# Designing a minibinder for a bacterial type-4 uracil-DNA glycosylase

Target sequence: MPRVTKLNDVNSVEKVESIRHQVQFCQDCQLARTRQRTVFGSGNPASKLMIVAEGPSAKDEQTGQPFTGPAGVLLDDVLAENQLSREQIWLTNLLKCRAFVWKDGQSNNRPPKSSEIRSCNRWLSQEVSLIAPTVILCMGTPAAKFIIRPSFRLAKERGIWFSDNGYAPFVSATYNPAYVLRMPGLGKDFYQGRRLLVEDIAEAKLKLQEVSVKSQLNLFLD

Starting binder sequence: MSEEREKAENALLEIHRIFMKFFKIAKKKKLSPKERKALEKFFEEYLPAFYQAYIGLDDDYYY

In silico complex, binder last:
Amino acid sequence: MPRVTKLNDVNSVEKVESIRHQVQFCQDCQLARTRQRTVFGSGNPASKLMIVAEGPSAKDEQTGQPFTGPAGVLLDDVLAENQLSREQIWLTNLLKCRAFVWKDGQSNNRPPKSSEIRSCNRWLSQEVSLIAPTVILCMGTPAAKFIIRPSFRLAKERGIWFSDNGYAPFVSATYNPAYVLRMPGLGKDFYQGRRLLVEDIAEAKLKLQEVSVKSQLNLFLD
Amino acid sequence: MSEEREKAENALLEIHRIFMKFFKIAKKKKLSPKERKALEKFFEEYLPAFYQAYIGLDDDYYY
């Protein structure tokens, strides 16, 4: 018996690689003039959980992978506490190109501009269409405001579920791991911030389980 | 200098991997309340020290 690979699995991998390749040559916004390398989403293209953060860091540009600096280590640690790894989810950013400013001879990340996010959304929209996540967990205010709504307030609305969203059936938001790392310098409790990351990821897992069970129970209603 | 910084960063990441593996194994073991409290205190001191050290070695700005 020849080994049979499902055509959808192969086709999905090829489609992901095609989009990633196209992103490498994108010229849609000013960041194309300053990036060293584009950084596309990565992980499991069949995942029902997608994490969307803000944009690549300098380290991410070097590796070509999202979340590869200190914030990435924190993300990996809190995923591991939930018995998850980045290879089991789809991890991406609003922007595929680094947004930065020069200050005192150093480049520092800056918040994305609305025009940059809108231009780059053609790629995020294609990721969402291909991956078809059941749950999106936004990490940080820029992602939450763009995906959920412009008036979103992370301090008040973190952990709240929004249904029937145009990007996925269920969307929620949590802190960016980079912000949690800055909490001590802001006089805030690092361990409380870290615990909220662990809890918000756990809630995303639970939402997936709830939807899976409900979907099985509803099979005969259609 | 870049090479020396990369070596230090890699060593710190290796320490972190070993430490997190130890923490995972220790969590599985039945611990007395005294042992659990000591282990928890150790990890509470370790994690912020690690992240601050790694931020200092990585010139990437995440704010």

All structures and binding effects here were computed rather than measured, reflecting a prediction model's assessment of the interface.

## The second helix and terminal loop

The first step paired I55V with Y61G. The binder's Ile55 rested on the target's Pro70, while Tyr61 had no lasting partner. Predicted affinity was essentially unchanged, and the starting sequence remained the working design. Valine still reached Pro70, apparently doing the same job, and Gly61 only grazed the target's Ser57 and Asn109.

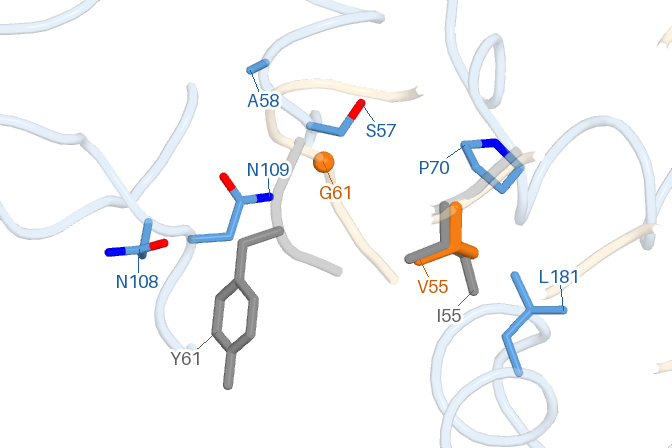
I55V and Y61G near the target's Pro70, Ser57 and Asn109, with old side chains gray, new ones orange and target residues blue. In every panel, a dashed line is a polar contact in that particular model; the text follows the consensus of the predictions, so the two can differ.

Next came Y51V and Y61H. Unlike the free Tyr61, the binder's Tyr51 lay against the target's Val73, Leu74, Leu181 and Phe190 and hydrogen-bonded to Asp77. The variant was less likely to bind, by the model, and was discarded. It could not be placed reliably on the target. Valine lacks tyrosine's reach and hydroxyl, a plausible cause, although His61 may have contributed.

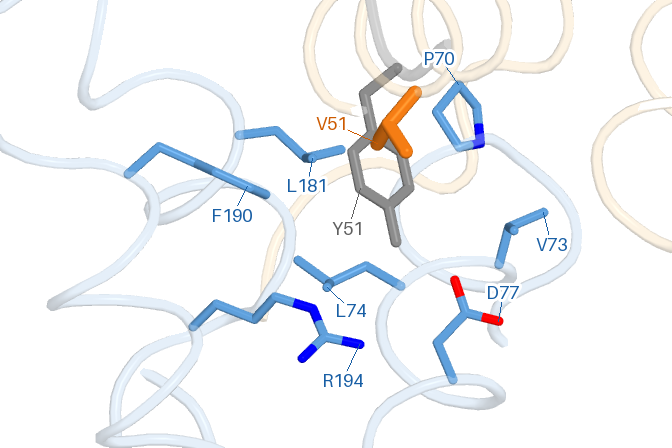
Y51V, overlaid on the earlier design's pose, among the target's Val73, Leu74, Asp77, Leu181 and Phe190.

## The first helix

E9D and M20K altered the binder's Glu9, which formed a salt bridge with the target's Lys59, and Met20, which brushed the target's Asp77. Predicted affinity was lower, so neither was kept. The model gave no trustworthy pose, leaving no contacts to explain the result.

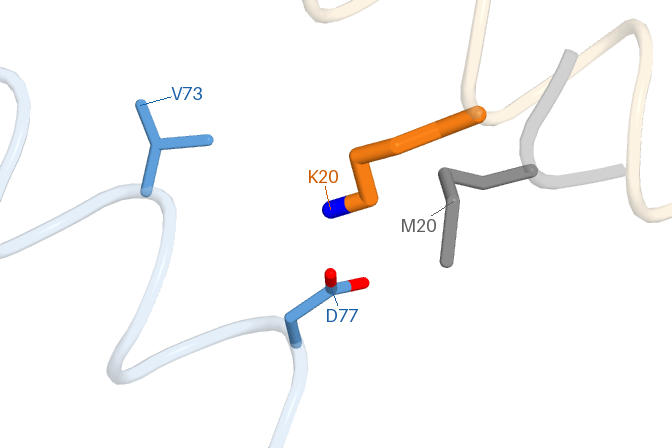
M20K beside the target's Val73 and Asp77.

## Around the target's Tyr191 and Pro70

P48T replaced a proline in the binder's second helix that leaned on the target's Tyr191. The variant was expected to be a stronger binder and became the working design. Thr48 made only glancing contact with the target's Phe190, but its neighbors adjusted. The binder's Phe43 settled against Tyr191, and Tyr51 gained a hydrogen bond to the Leu74 backbone. Its Glu44 lost a backbone hydrogen bond to Tyr191 and approached the like-charged Asp189. Proline cannot donate a helical hydrogen bond, so removing it may have let the helix sit better.

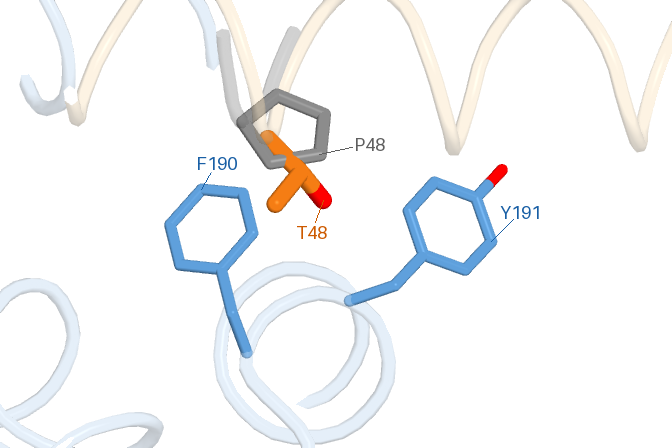
P48T next to the target's Phe190 and Tyr191.

The following step combined D58W and Y62N. The binder's Asp58 touched the target's Pro70, and Tyr62 skimmed the target's Asn108, Asn109 and Arg182. Predicted affinity rose, and both were adopted. Trp58 covered Pro70 and Lys59, while Asn62 hydrogen-bonded to Arg98 and the backbone of Ser107 and Asn109. The binder's Asp60 left the target's Ala58. Either substitution could have helped: a broad ring suits proline's nonpolar face, and a small amide suits exposed backbone.

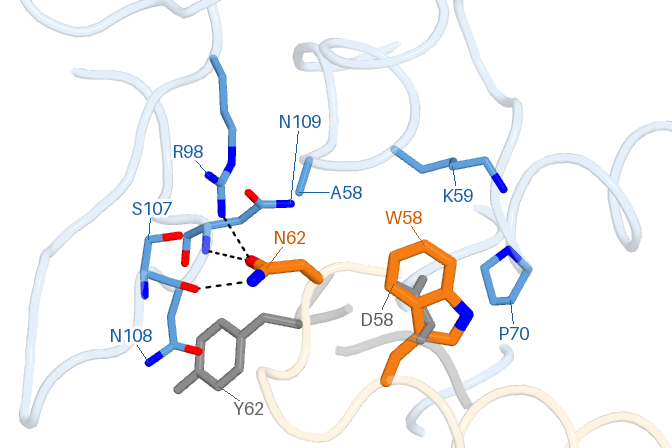
D58W and Y62N with the target's Lys59, Pro70, Arg98, Ser107 and Asn109.

K24R and F43K followed. The binder's Lys24 made no regular contact, and Phe43 lightly touched the target's Glu81, Tyr191 and Arg194. The model found binding more likely, and the pair was carried forward. Arg24 stayed off the target, whereas Lys43 formed a salt bridge with Glu81, and the binder's Glu40 gained a hydrogen bond to Tyr191. These interactions probably outweighed placing Lys43 near the positive Arg194.

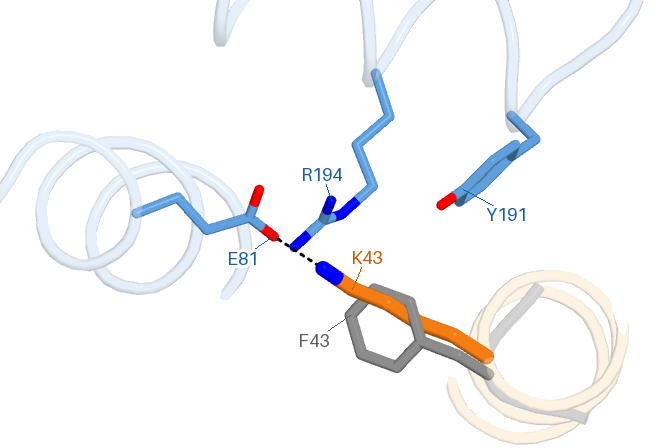
F43K among the target's Glu81, Tyr191 and Arg194.

E40D and F50Q were then tested. The binder's Glu40 both pressed against and hydrogen-bonded to the target's Tyr191, and Phe50 lay on the target's Val73. Predicted affinity fell steeply, and the working design stood. Neither replacement held a contact, although the binder's Gln52 and Asn62 gained hydrogen bonds to the target's Leu181 backbone and Gln106, respectively. Aspartate may have been too short and glutamine too polar, but their effects could not be separated.

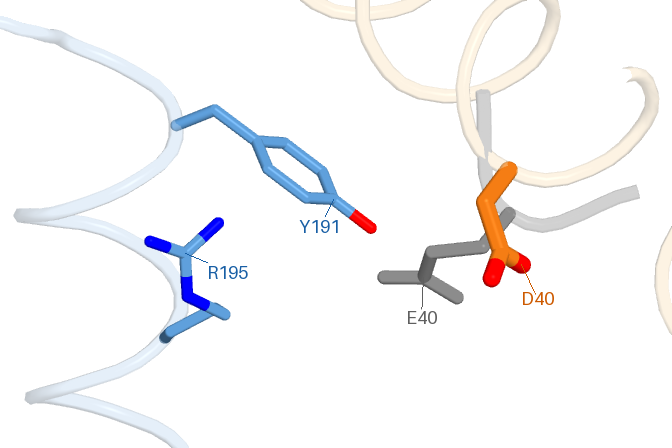
E40D near the target's Tyr191 and Arg195.

## The interface margins

K30N and Y61G changed two binder loop residues with no stable target contacts. This variant was expected to bind more strongly and became the working design. Neither new residue engaged the target, and the binder's Phe50 slipped off Val73, so the contacts did not explain the gain. Because Y61G had earlier accompanied no change, it could not be credited alone.

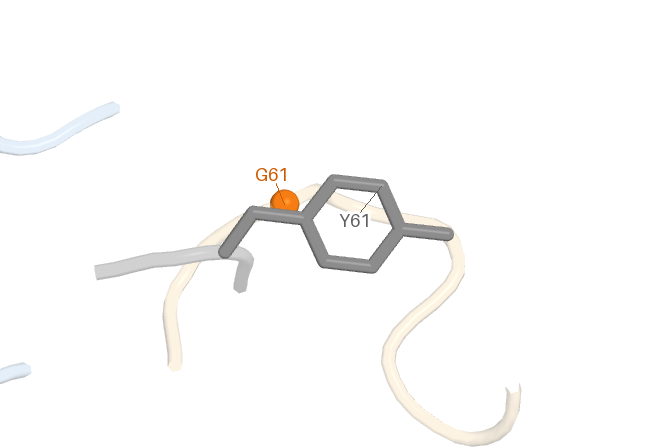
Y61G, with no target residue close enough to draw.

F23I and F42L replaced two binder phenylalanines that did not engage the target. Predicted affinity held about level, and neither was retained. Both replacements also stayed clear, presumably preserving enough hydrophobic character, while the binder's Asn62 picked up contact with the target's Asn108.

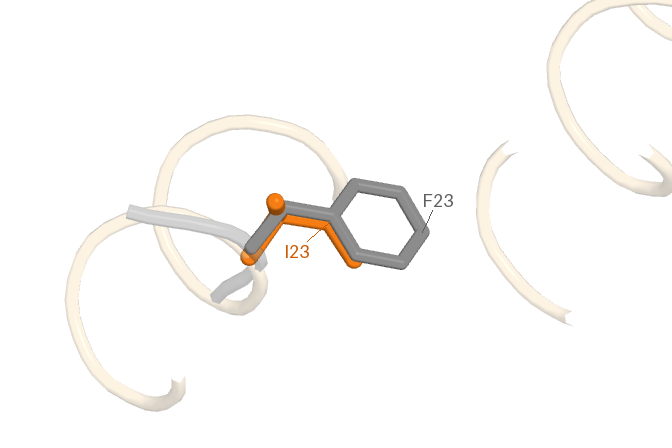
F23I, with no target residue within drawing range.

E9I and N10E returned to the first helix, where the binder's Glu9 paired with the target's Lys59 and Asn10 had no partner. Binding became more likely, by the model, and both joined the working design. Neither new residue contacted the target, so the salt bridge appeared dispensable. Elsewhere, the binder's Trp58 reached the target's Gly69, the Gly61 backbone hydrogen-bonded to Arg182, and Asn62 nestled against Asn109, while Ile55 left Pro70. The benefit may have come indirectly, through a better-seated terminal loop.

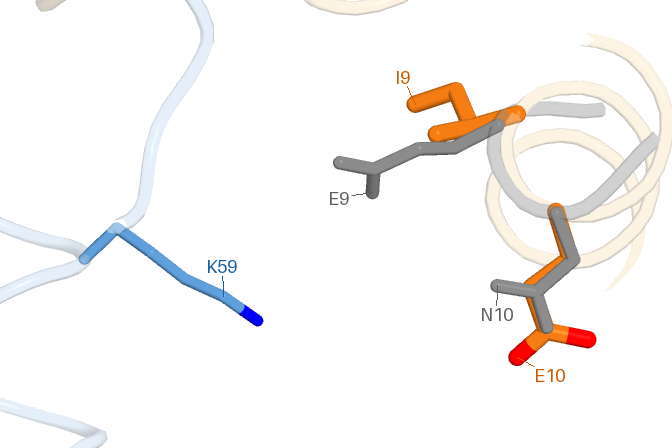
E9I and N10E near the target's Lys59.

## The terminal loop and the Phe190 edge

Q52M was paired with N62Y. The binder's Gln52 was free, whereas Asn62 hydrogen-bonded to the target's backbone at Ser107 and Asn109 and touched Asn108. The variant was expected to be a weaker binder and was dropped. Met52 reached the target's Pro184 and Ile55 regained Pro70, but Tyr62 merely rested on Asn109. The binder also lost its Gly61 bond to Arg182 and its Leu13 contact with Val73. Losing the loop's hydrogen bonds was the likeliest cause, consistent with the earlier gain involving Y62N.

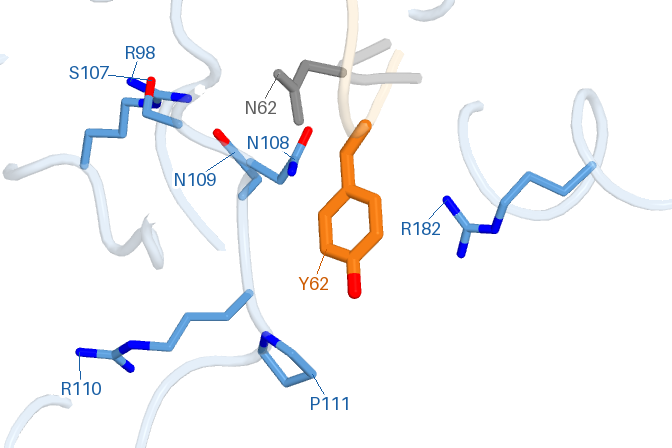
N62Y beside the target's Ser107, Asn108, Asn109 and Arg182.

E44D and Y63W came next. The binder's Glu44 lay on the target's Tyr191 near Asp189. Its Tyr63 touched the target's Pro70, Leu181 and Arg182 and shared a backbone hydrogen bond with Ala71. Predicted affinity declined, and the pair was rejected. Both replacements preserved these contacts, and the binder's Lys43 and Ile55 added contacts with Tyr191 and Pro70, respectively, leaving the decline unexplained.

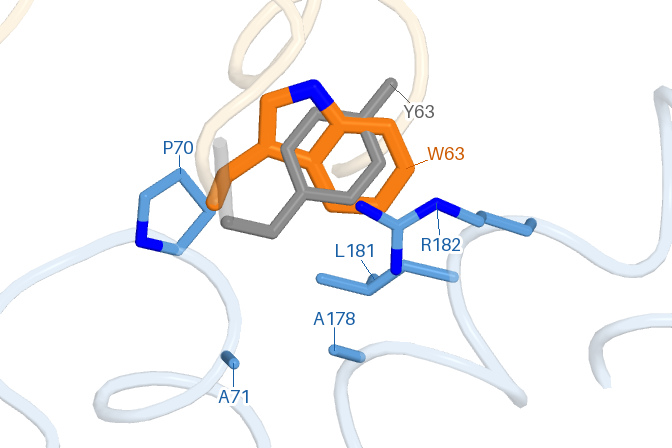
Y63W among the target's Pro70, Ala71, Leu181 and Arg182.

T48N and Q52V altered the binder's Thr48, which grazed the target's Phe190, and the uninvolved Gln52. The model judged binding less likely, so neither was kept. Asn48 brushed Phe190 and Tyr191, and Val52 found no partner. Contacts changed little, but both residues are modest helix formers, which may have mattered.

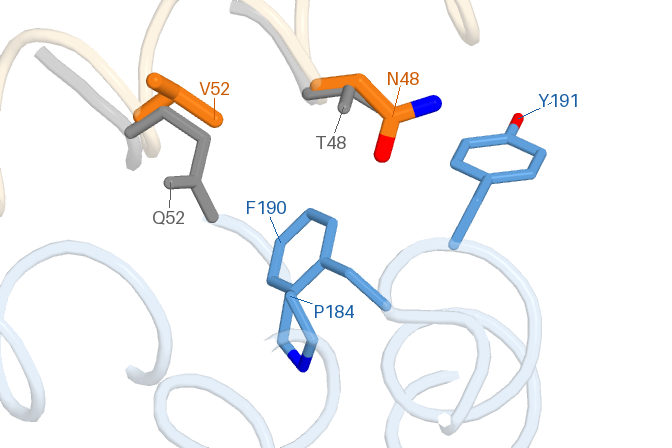
T48N and Q52V near the target's Pro184, Phe190 and Tyr191.

## Outside the contact surface

A8L and R17K changed two first-helix binder positions lacking persistent target contacts. Predicted affinity was much the same, and the working design was left alone. The replacements also made no contacts, which probably explained their tolerance.

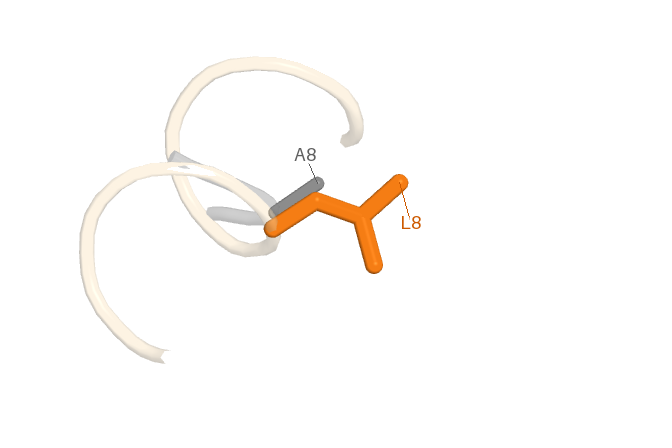
A8L, with no target residue near enough to show.

R17K was also tried with L39V, at another binder position without a target partner. Expected binding strength scarcely moved, and neither was adopted. These conservative substitutions likewise remained off the interface.

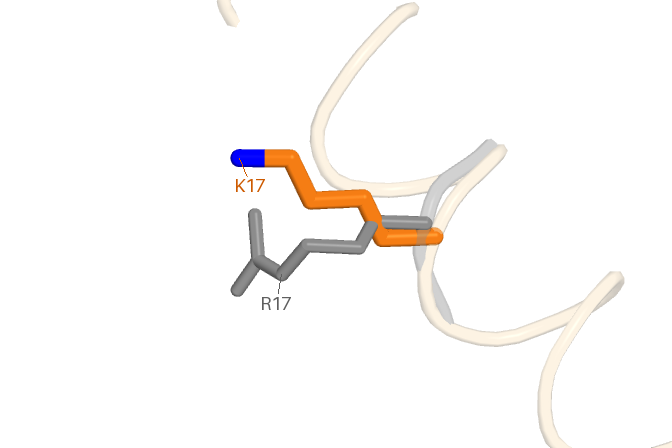
R17K, with no target residue close enough to appear.

## What the target wants from a binder

The best design carried E9I, N10E, K24R, K30N, F43K, P48T, D58W, Y61G and Y62N. Its interface was confidently modelled, and it was expected to be a far stronger binder than the starting design.

Final binder sequence: MSEEREKAIEALLEIHRIFMKFFRIAKKKNLSPKERKALEKFKEEYLTAFYQAYIGLWDDGNY

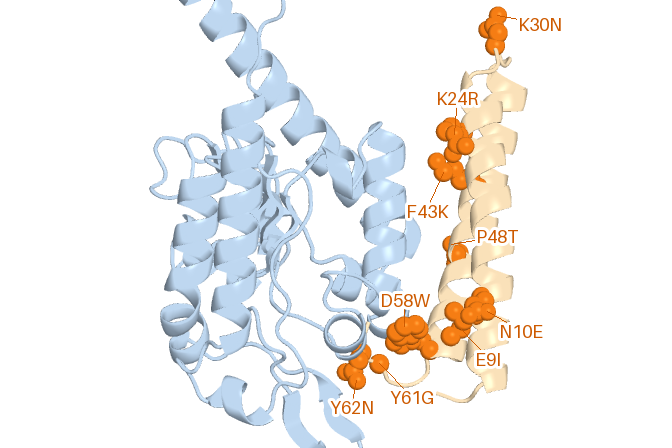
The final complex, with the target pale blue, the binder pale orange and side chains differing from the start as orange spheres.

The predictions favored large nonpolar and aromatic side chains over the target's Pro70, Val73, Leu74, Leu181 and Phe190. The binder's Tyr51 was central, supported by Leu13, Phe50, Tyr54, Ile55, Trp58 and Tyr63, while Leu47 covered the target's Tyr191 and Arg194. Favored polar partners were the binder's His16 and Tyr51 for Asp77, Lys43 for Glu81, and a compact Asn62 for the target's backbone at Ser107 and Asn109.

The predictions preferred threonine to proline at binder position 48. They argued against shrinking Tyr51, combining a shorter residue 40 with a polar residue 50, or enlarging residues 62 and 63, although each of these was tested only in a double substitution.